The target was a response regulator transcription factor from Bacillota.

Target sequence: MINILIVEDEKNISELIKINLTDSGYHCICAYDGGAAAEMIDSGSFDLILLDIMLPVINGYELLEYIRPRDIPVICITARAGVEDRVKGLKLGADDYLVKPFEIVELLARVESVLRRNKKSDRFHEIADPRIN

Starting antibody Fv, numbered sequentially along each chain: VH: QVQLQESGAEVMKPGASVKISCKATGYTFTDYTMEWMKQRPGGGLEYIGEIQLLVGATYYNEKFKGKATFTADTSSNTAYMQLSSLTSEDSAVYYCAREDQGLDYWGQGTTLTVSS VL: DIELTQSPATLSVTPGDSVSLSCRASQSIQPLLHWYQQKSHEPPRLLIKYASTLESGIPSRFSGSGSGTDFTLSINSVETEDFGMYFCGQSSSLSETFGGGTKLEIK

All structures and binding outcomes here came from computation, and none was measured.

## Mutant 1: VL Leu32 to Phe

The predicted consequence of VL Leu32 to Phe was greatly weakened binding. In CDR-L1, the leucine had rested against Asn12, Glu15 and Leu16 on a target helix. With phenylalanine, the complex could not be modelled reliably, perhaps because the rigid ring did not fit there. The starting design remained the template.

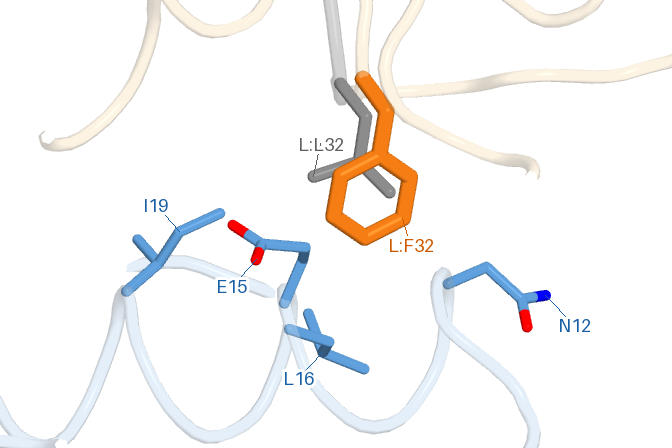
VL Leu32 to Phe, with the old side chain gray, the new one orange, and target Asn12, Glu15, Leu16 and Ile19 blue. These views use one predicted model apiece and draw its polar contacts as dashes; the description keeps to bonds found in a majority of the models.

## Mutant 2: VH Gln101 to Thr

VH Gln101 to Thr had a favorable effect on computed binding. The CDR-H3 glutamine had touched only target Thr22, whereas threonine also met Lys18 and Ile19, suggesting that a short, branched side chain sat better against the helix. Elsewhere, VH Asp31 gained a backbone hydrogen bond to target His27, VH Tyr32 met the same histidine, and VH Leu54 reached target Ser43. This mutant became the template.

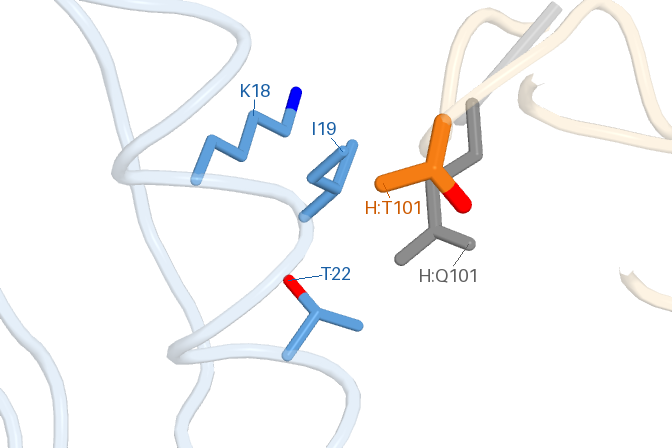
VH Gln101 to Thr beside target Lys18, Ile19 and Thr22.

## Mutant 3: VH Val55 to Phe

With VH Val55 to Phe, predicted binding was far down against the template. The CDR-H2 valine had lain against target Glu39 and Met40, both helical. The mutant gave no trustworthy binding geometry, so crowding by the ring was only a possible explanation. Valine was kept.

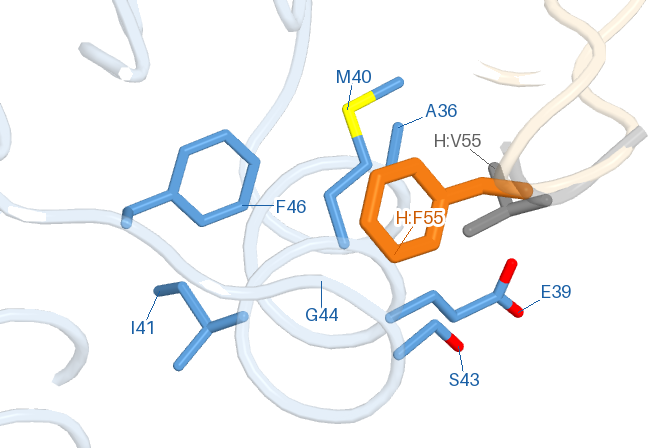
VH Val55 to Phe, laid onto the template's pose, near target Ala36, Glu39, Met40 and Ser43.

## Mutant 4: VL Leu94 to Glu

VL Leu94 to Glu made modelled binding much weaker. Leucine in CDR-L3 had contacted target Lys11 and Tyr32, and the mutant could not be placed with confidence. Although glutamate can pair with lysine, a second acid near VL Glu96, already the partner of Lys11, may have been poorly tolerated. The swap was dropped.

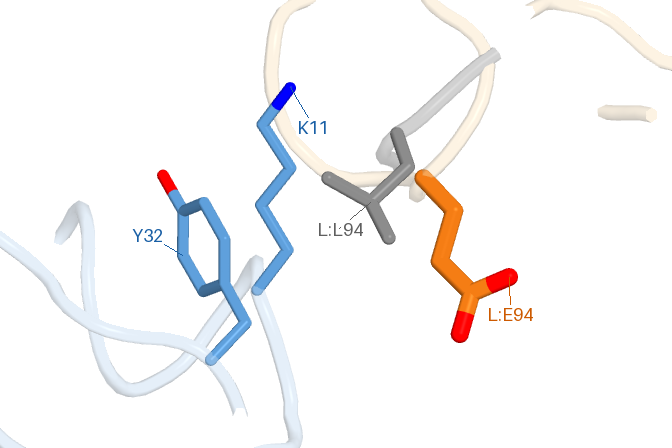
VL Leu94 to Glu with target Lys11 and Tyr32.

## Mutant 5: VL Leu94 to Arg

The binder with VL Leu94 to Arg was expected to bind more avidly than the template. Arginine kept the contacts with target Lys11 and Tyr32, plausibly because its long chain and flat tip could cover the same surface. However, the salt bridge from VH Glu50 to target Lys11, the hydrogen bond from VH Gln52 to the target Cys30 backbone, and the contact of VH Tyr59 with target Tyr32 all disappeared. The contacts thus did not explain the gain. The swap was carried forward.

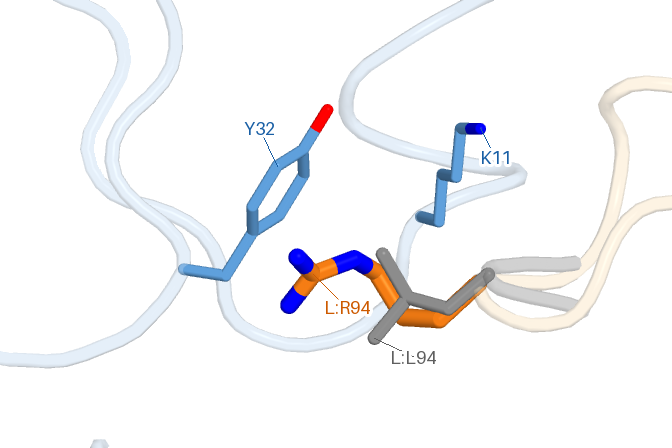
VL Leu94 to Arg with target Lys11 and Tyr32.

## Mutant 6: VH Val55 to Ile

The computed result of VH Val55 to Ile was roughly preserved binding. Isoleucine retained target Glu39 and Met40 and added Ala36, while VH Thr101 picked up contact with target Thr22. The site seemed to accept a modest enlargement without rewarding it, and the template kept valine.

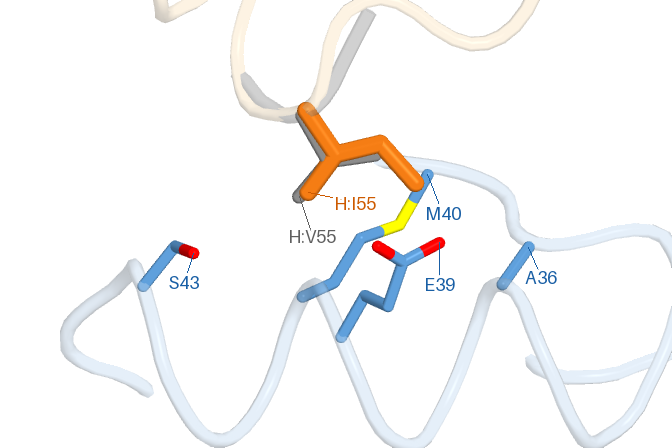
VH Val55 to Ile among target Ala36, Glu39, Met40 and Ser43.

## Mutant 7: VL Pro31 to Met

VL Pro31 to Met left predicted binding about flat against the template. The CDR-L1 proline had sat against target Leu16, whereas methionine only grazed Leu16 and Ile19. VH Gln52 regained its hydrogen bond to the target Cys30 backbone, but VL Leu32 lost target Leu16, and these changes may have cancelled out. Proline stayed.

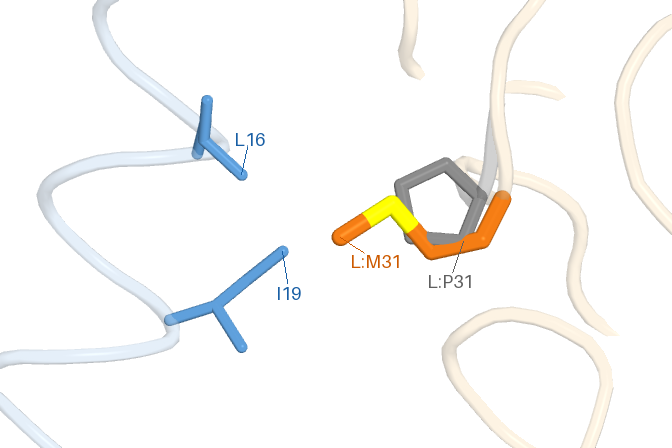
VL Pro31 to Met near target Leu16 and Ile19.

## Mutant 8: VH Gln52 to Val

VH Gln52 to Val made computed binding weaker. Both side chains touched target Met40 from CDR-H2, so the contacts offered no clear cause. Glutamine's reach or polar amide may have mattered, and it was retained.

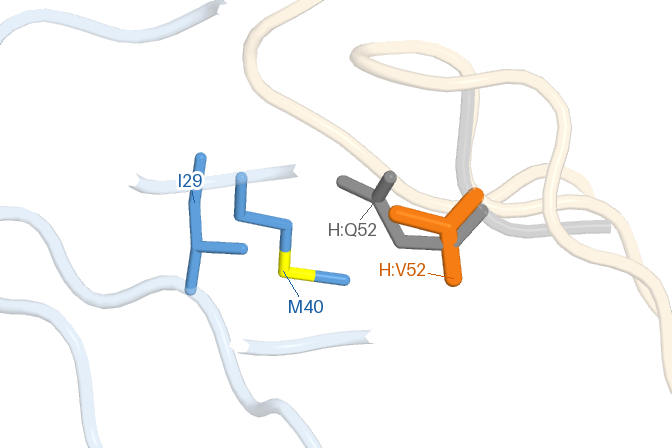
VH Gln52 to Val beside target Ile29 and Met40.

## Mutant 9: VH Ala57 to Tyr

The binder with VH Ala57 to Tyr was predicted to bind far less avidly than the template. Alanine in CDR-H2 had only brushed target Ala36, and tyrosine made fuller contact. But VH Asp31 lost its hydrogen bond to target His27, VH Leu54 lost target Phe46, and VL Pro31 lost target Leu16. Such scattered losses suggested that the ring had shifted the whole binder. The swap was discarded.

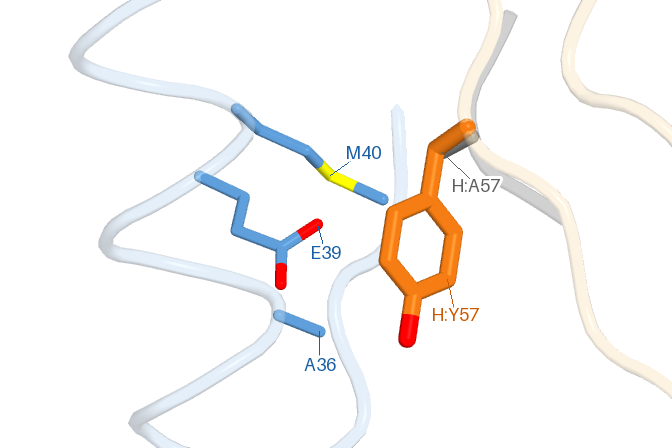
VH Ala57 to Tyr near target Ala36, Glu39 and Met40, with the old binder laid onto the new pose.

## Mutant 10: VL Ser92 to Arg

The modelled consequence of VL Ser92 to Arg was sharply weakened binding. The CDR-L3 serine had shared a backbone-to-backbone hydrogen bond with target Asn12. Arginine touched Asn12 without that bond, and VL Leu32 lost target Leu16. The new side chain may have pulled the loop out of alignment, and serine was kept.

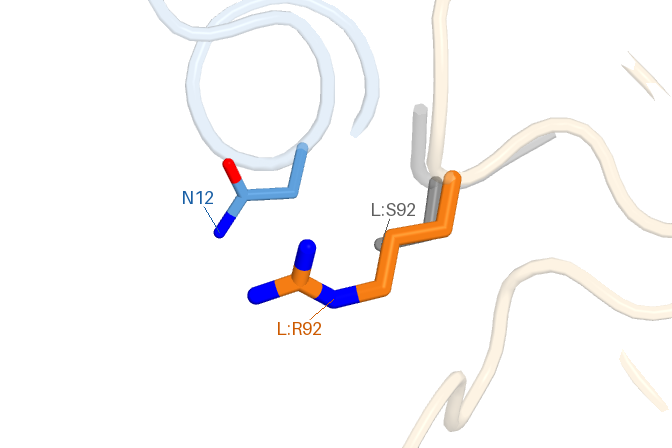
VL Ser92 to Arg next to target Asn12.

## Mutant 11: VL Ser93 to Met

The predicted effect of VL Ser93 to Met on binding was unfavorable. This CDR-L3 position made only glancing contact with target Lys11 before and after, which left the decline unexplained. The template was unchanged.

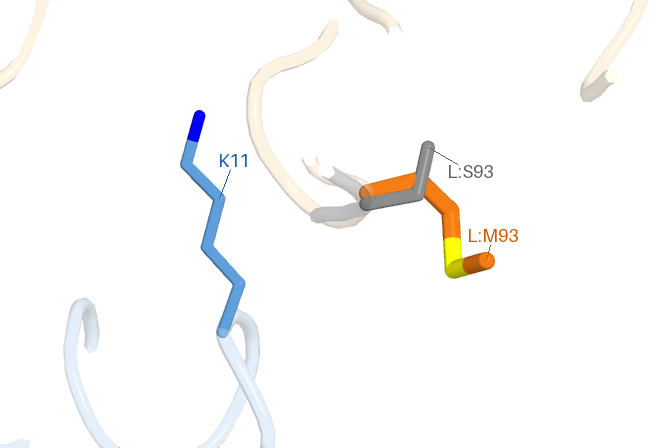
VL Ser93 to Met near target Lys11.

## Mutant 12: VH Asp31 to Gly

With VH Asp31 to Gly, computed binding was up on the template. Glycine gave up the aspartate's packing against target His27 but kept the backbone hydrogen bond to it. VH Thr101 gained contact with target Thr22, while VL Leu32 lost target Leu16. Removing the charge or freeing the backbone may have let CDR-H1 settle against the target strand. This mutant became the template.

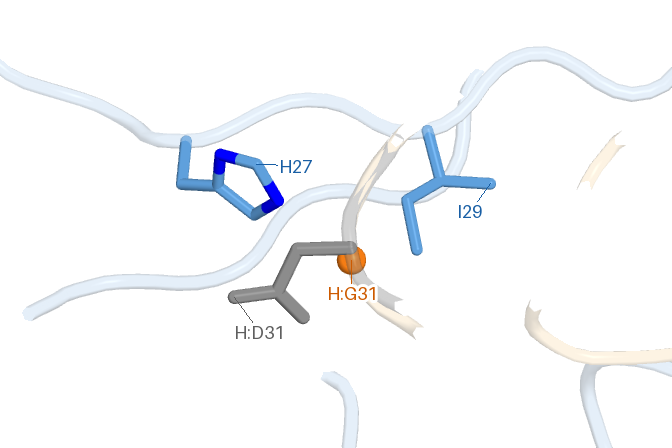
VH Asp31 to Gly beside target His27 and Ile29.

## Mutant 13: VH Thr101 to Glu

VH Thr101 to Glu made predicted binding weaker. Threonine had contacted target Ile19 and Thr22. Glutamate kept only Thr22 and brought its negative charge close to target Asp23, which lost its hydrogen bond with VL Tyr50. Repulsion and poorer packing probably both contributed, and threonine stayed.

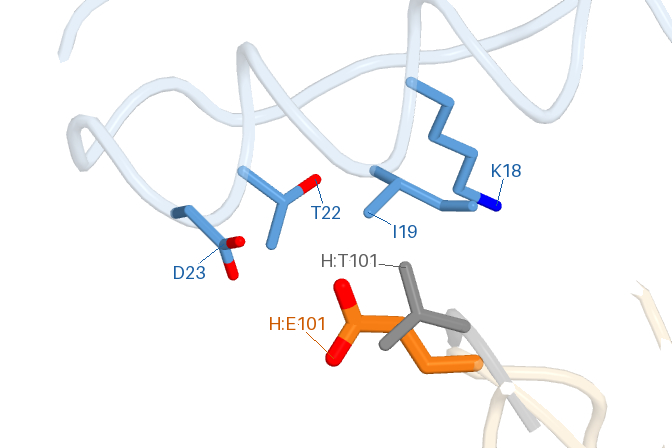
VH Thr101 to Glu with target Lys18, Ile19, Thr22 and Asp23.

## Mutant 14: VH Leu54 to Phe

The binder with VH Leu54 to Phe was expected to bind less avidly than the template. The CDR-H2 leucine had nestled among target Met40, Ser43, Gly44 and Phe46, and phenylalanine added Ile29 to these. Meanwhile VH Gln52 traded target Met40 for target Tyr32, VH Tyr32 lost target His27, and VH Thr101 lost target Thr22. The ring apparently fitted at the expense of other contacts, and leucine was retained.

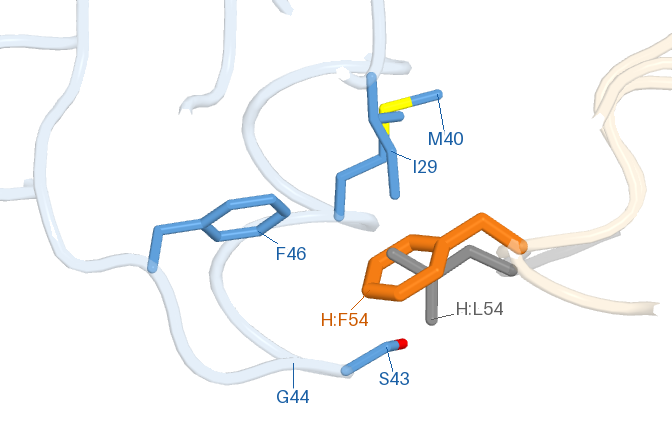
VH Leu54 to Phe among target Ile29, Met40, Ser43, Gly44 and Phe46.

## Mutant 15: VL Ser92 to Tyr

VL Ser92 to Tyr essentially preserved modelled binding. Tyrosine kept the backbone hydrogen bond with target Asn12 and also leaned against that residue. Set beside the arginine mutant, this suggested that bulk was acceptable provided the bond survived. The swap was not adopted.

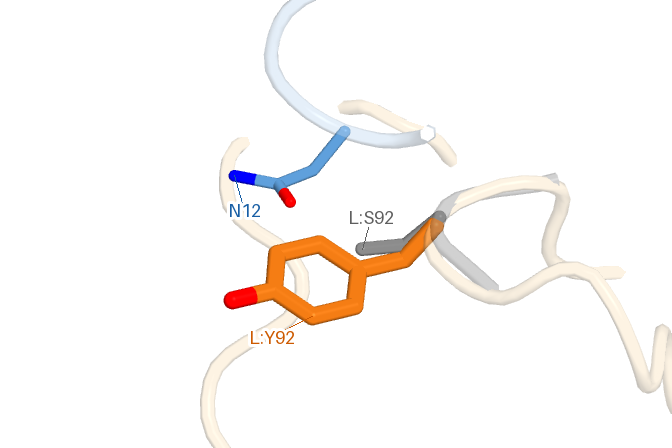
VL Ser92 to Tyr next to target Asn12.

## Mutant 16: VL Ser92 to Phe

The computed effect of VL Ser92 to Phe on binding was about null. Phenylalanine likewise kept the backbone bond and added packing with target Asn12. VH Asp100 gained a backbone hydrogen bond to target Lys18, perhaps offset by VH Thr101 losing target Ile19 and VL Tyr50 losing its bond to target Asp23. Serine remained.

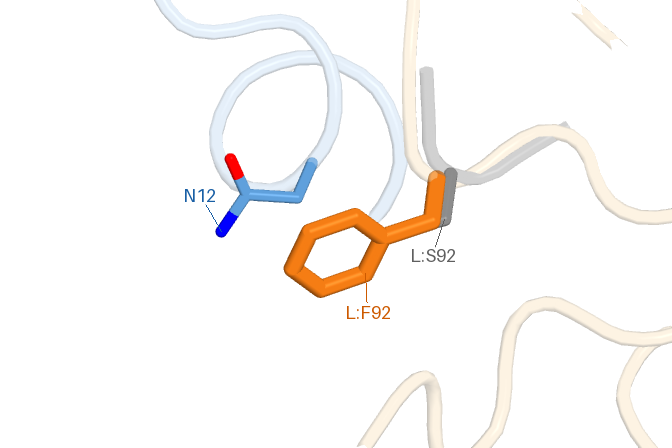
VL Ser92 to Phe next to target Asn12.

## The final design

The best design carried VH Gln101 to Thr, VL Leu94 to Arg and VH Asp31 to Gly. Its predicted binding was far better than that of the starting design, and its interface was modelled with confidence.

Final sequence: VH: QVQLQESGAEVMKPGASVKISCKATGYTFTGYTMEWMKQRPGGGLEYIGEIQLLVGATYYNEKFKGKATFTADTSSNTAYMQLSSLTSEDSAVYYCAREDTGLDYWGQGTTLTVSS VL: DIELTQSPATLSVTPGDSVSLSCRASQSIQPLLHWYQQKSHEPPRLLIKYASTLESGIPSRFSGSGSGTDFTLSINSVETEDFGMYFCGQSSSRSETFGGGTKLEIK

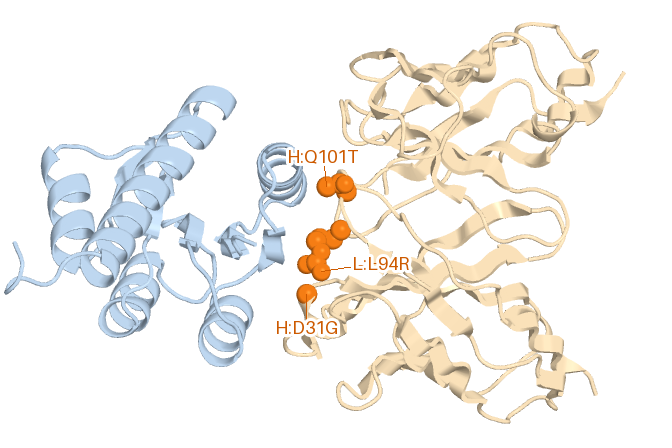
The whole final complex, with the target pale blue, the binder pale orange, and side chains that differ from the start as orange spheres.

Along the target helix from Lys11 to Asp23, the predictions favored compact threonine at VH 101, leucine over phenylalanine at VL 32, and arginine over leucine at VL 94. VL Pro31 and VL Tyr50 covered target Leu16 and Ile19, and the tyrosine also hydrogen-bonded to Asp23. Salt bridges joined VH Glu99 to target Lys18 and VL Glu96 to target Lys11, although neither glutamate was varied and the former lay near target Glu15. VL 92 accepted serine or an aromatic residue, with its backbone bond to target Asn12 intact.

Around target Met40, the predictions favored glutamine at VH 52, leucine at VH 54, and valine or isoleucine at VH 55. At target His27, glycine at VH 31 supplied the backbone bond and VH Tyr32 the packing. They disfavored aromatic rings at VL 32 and VH 54, 55 and 57, glutamate at VL 94 or VH 101, arginine at VL 92, and methionine at VL 93. Overall, they favored side chains that fitted the existing interface over ones that simply added local contact.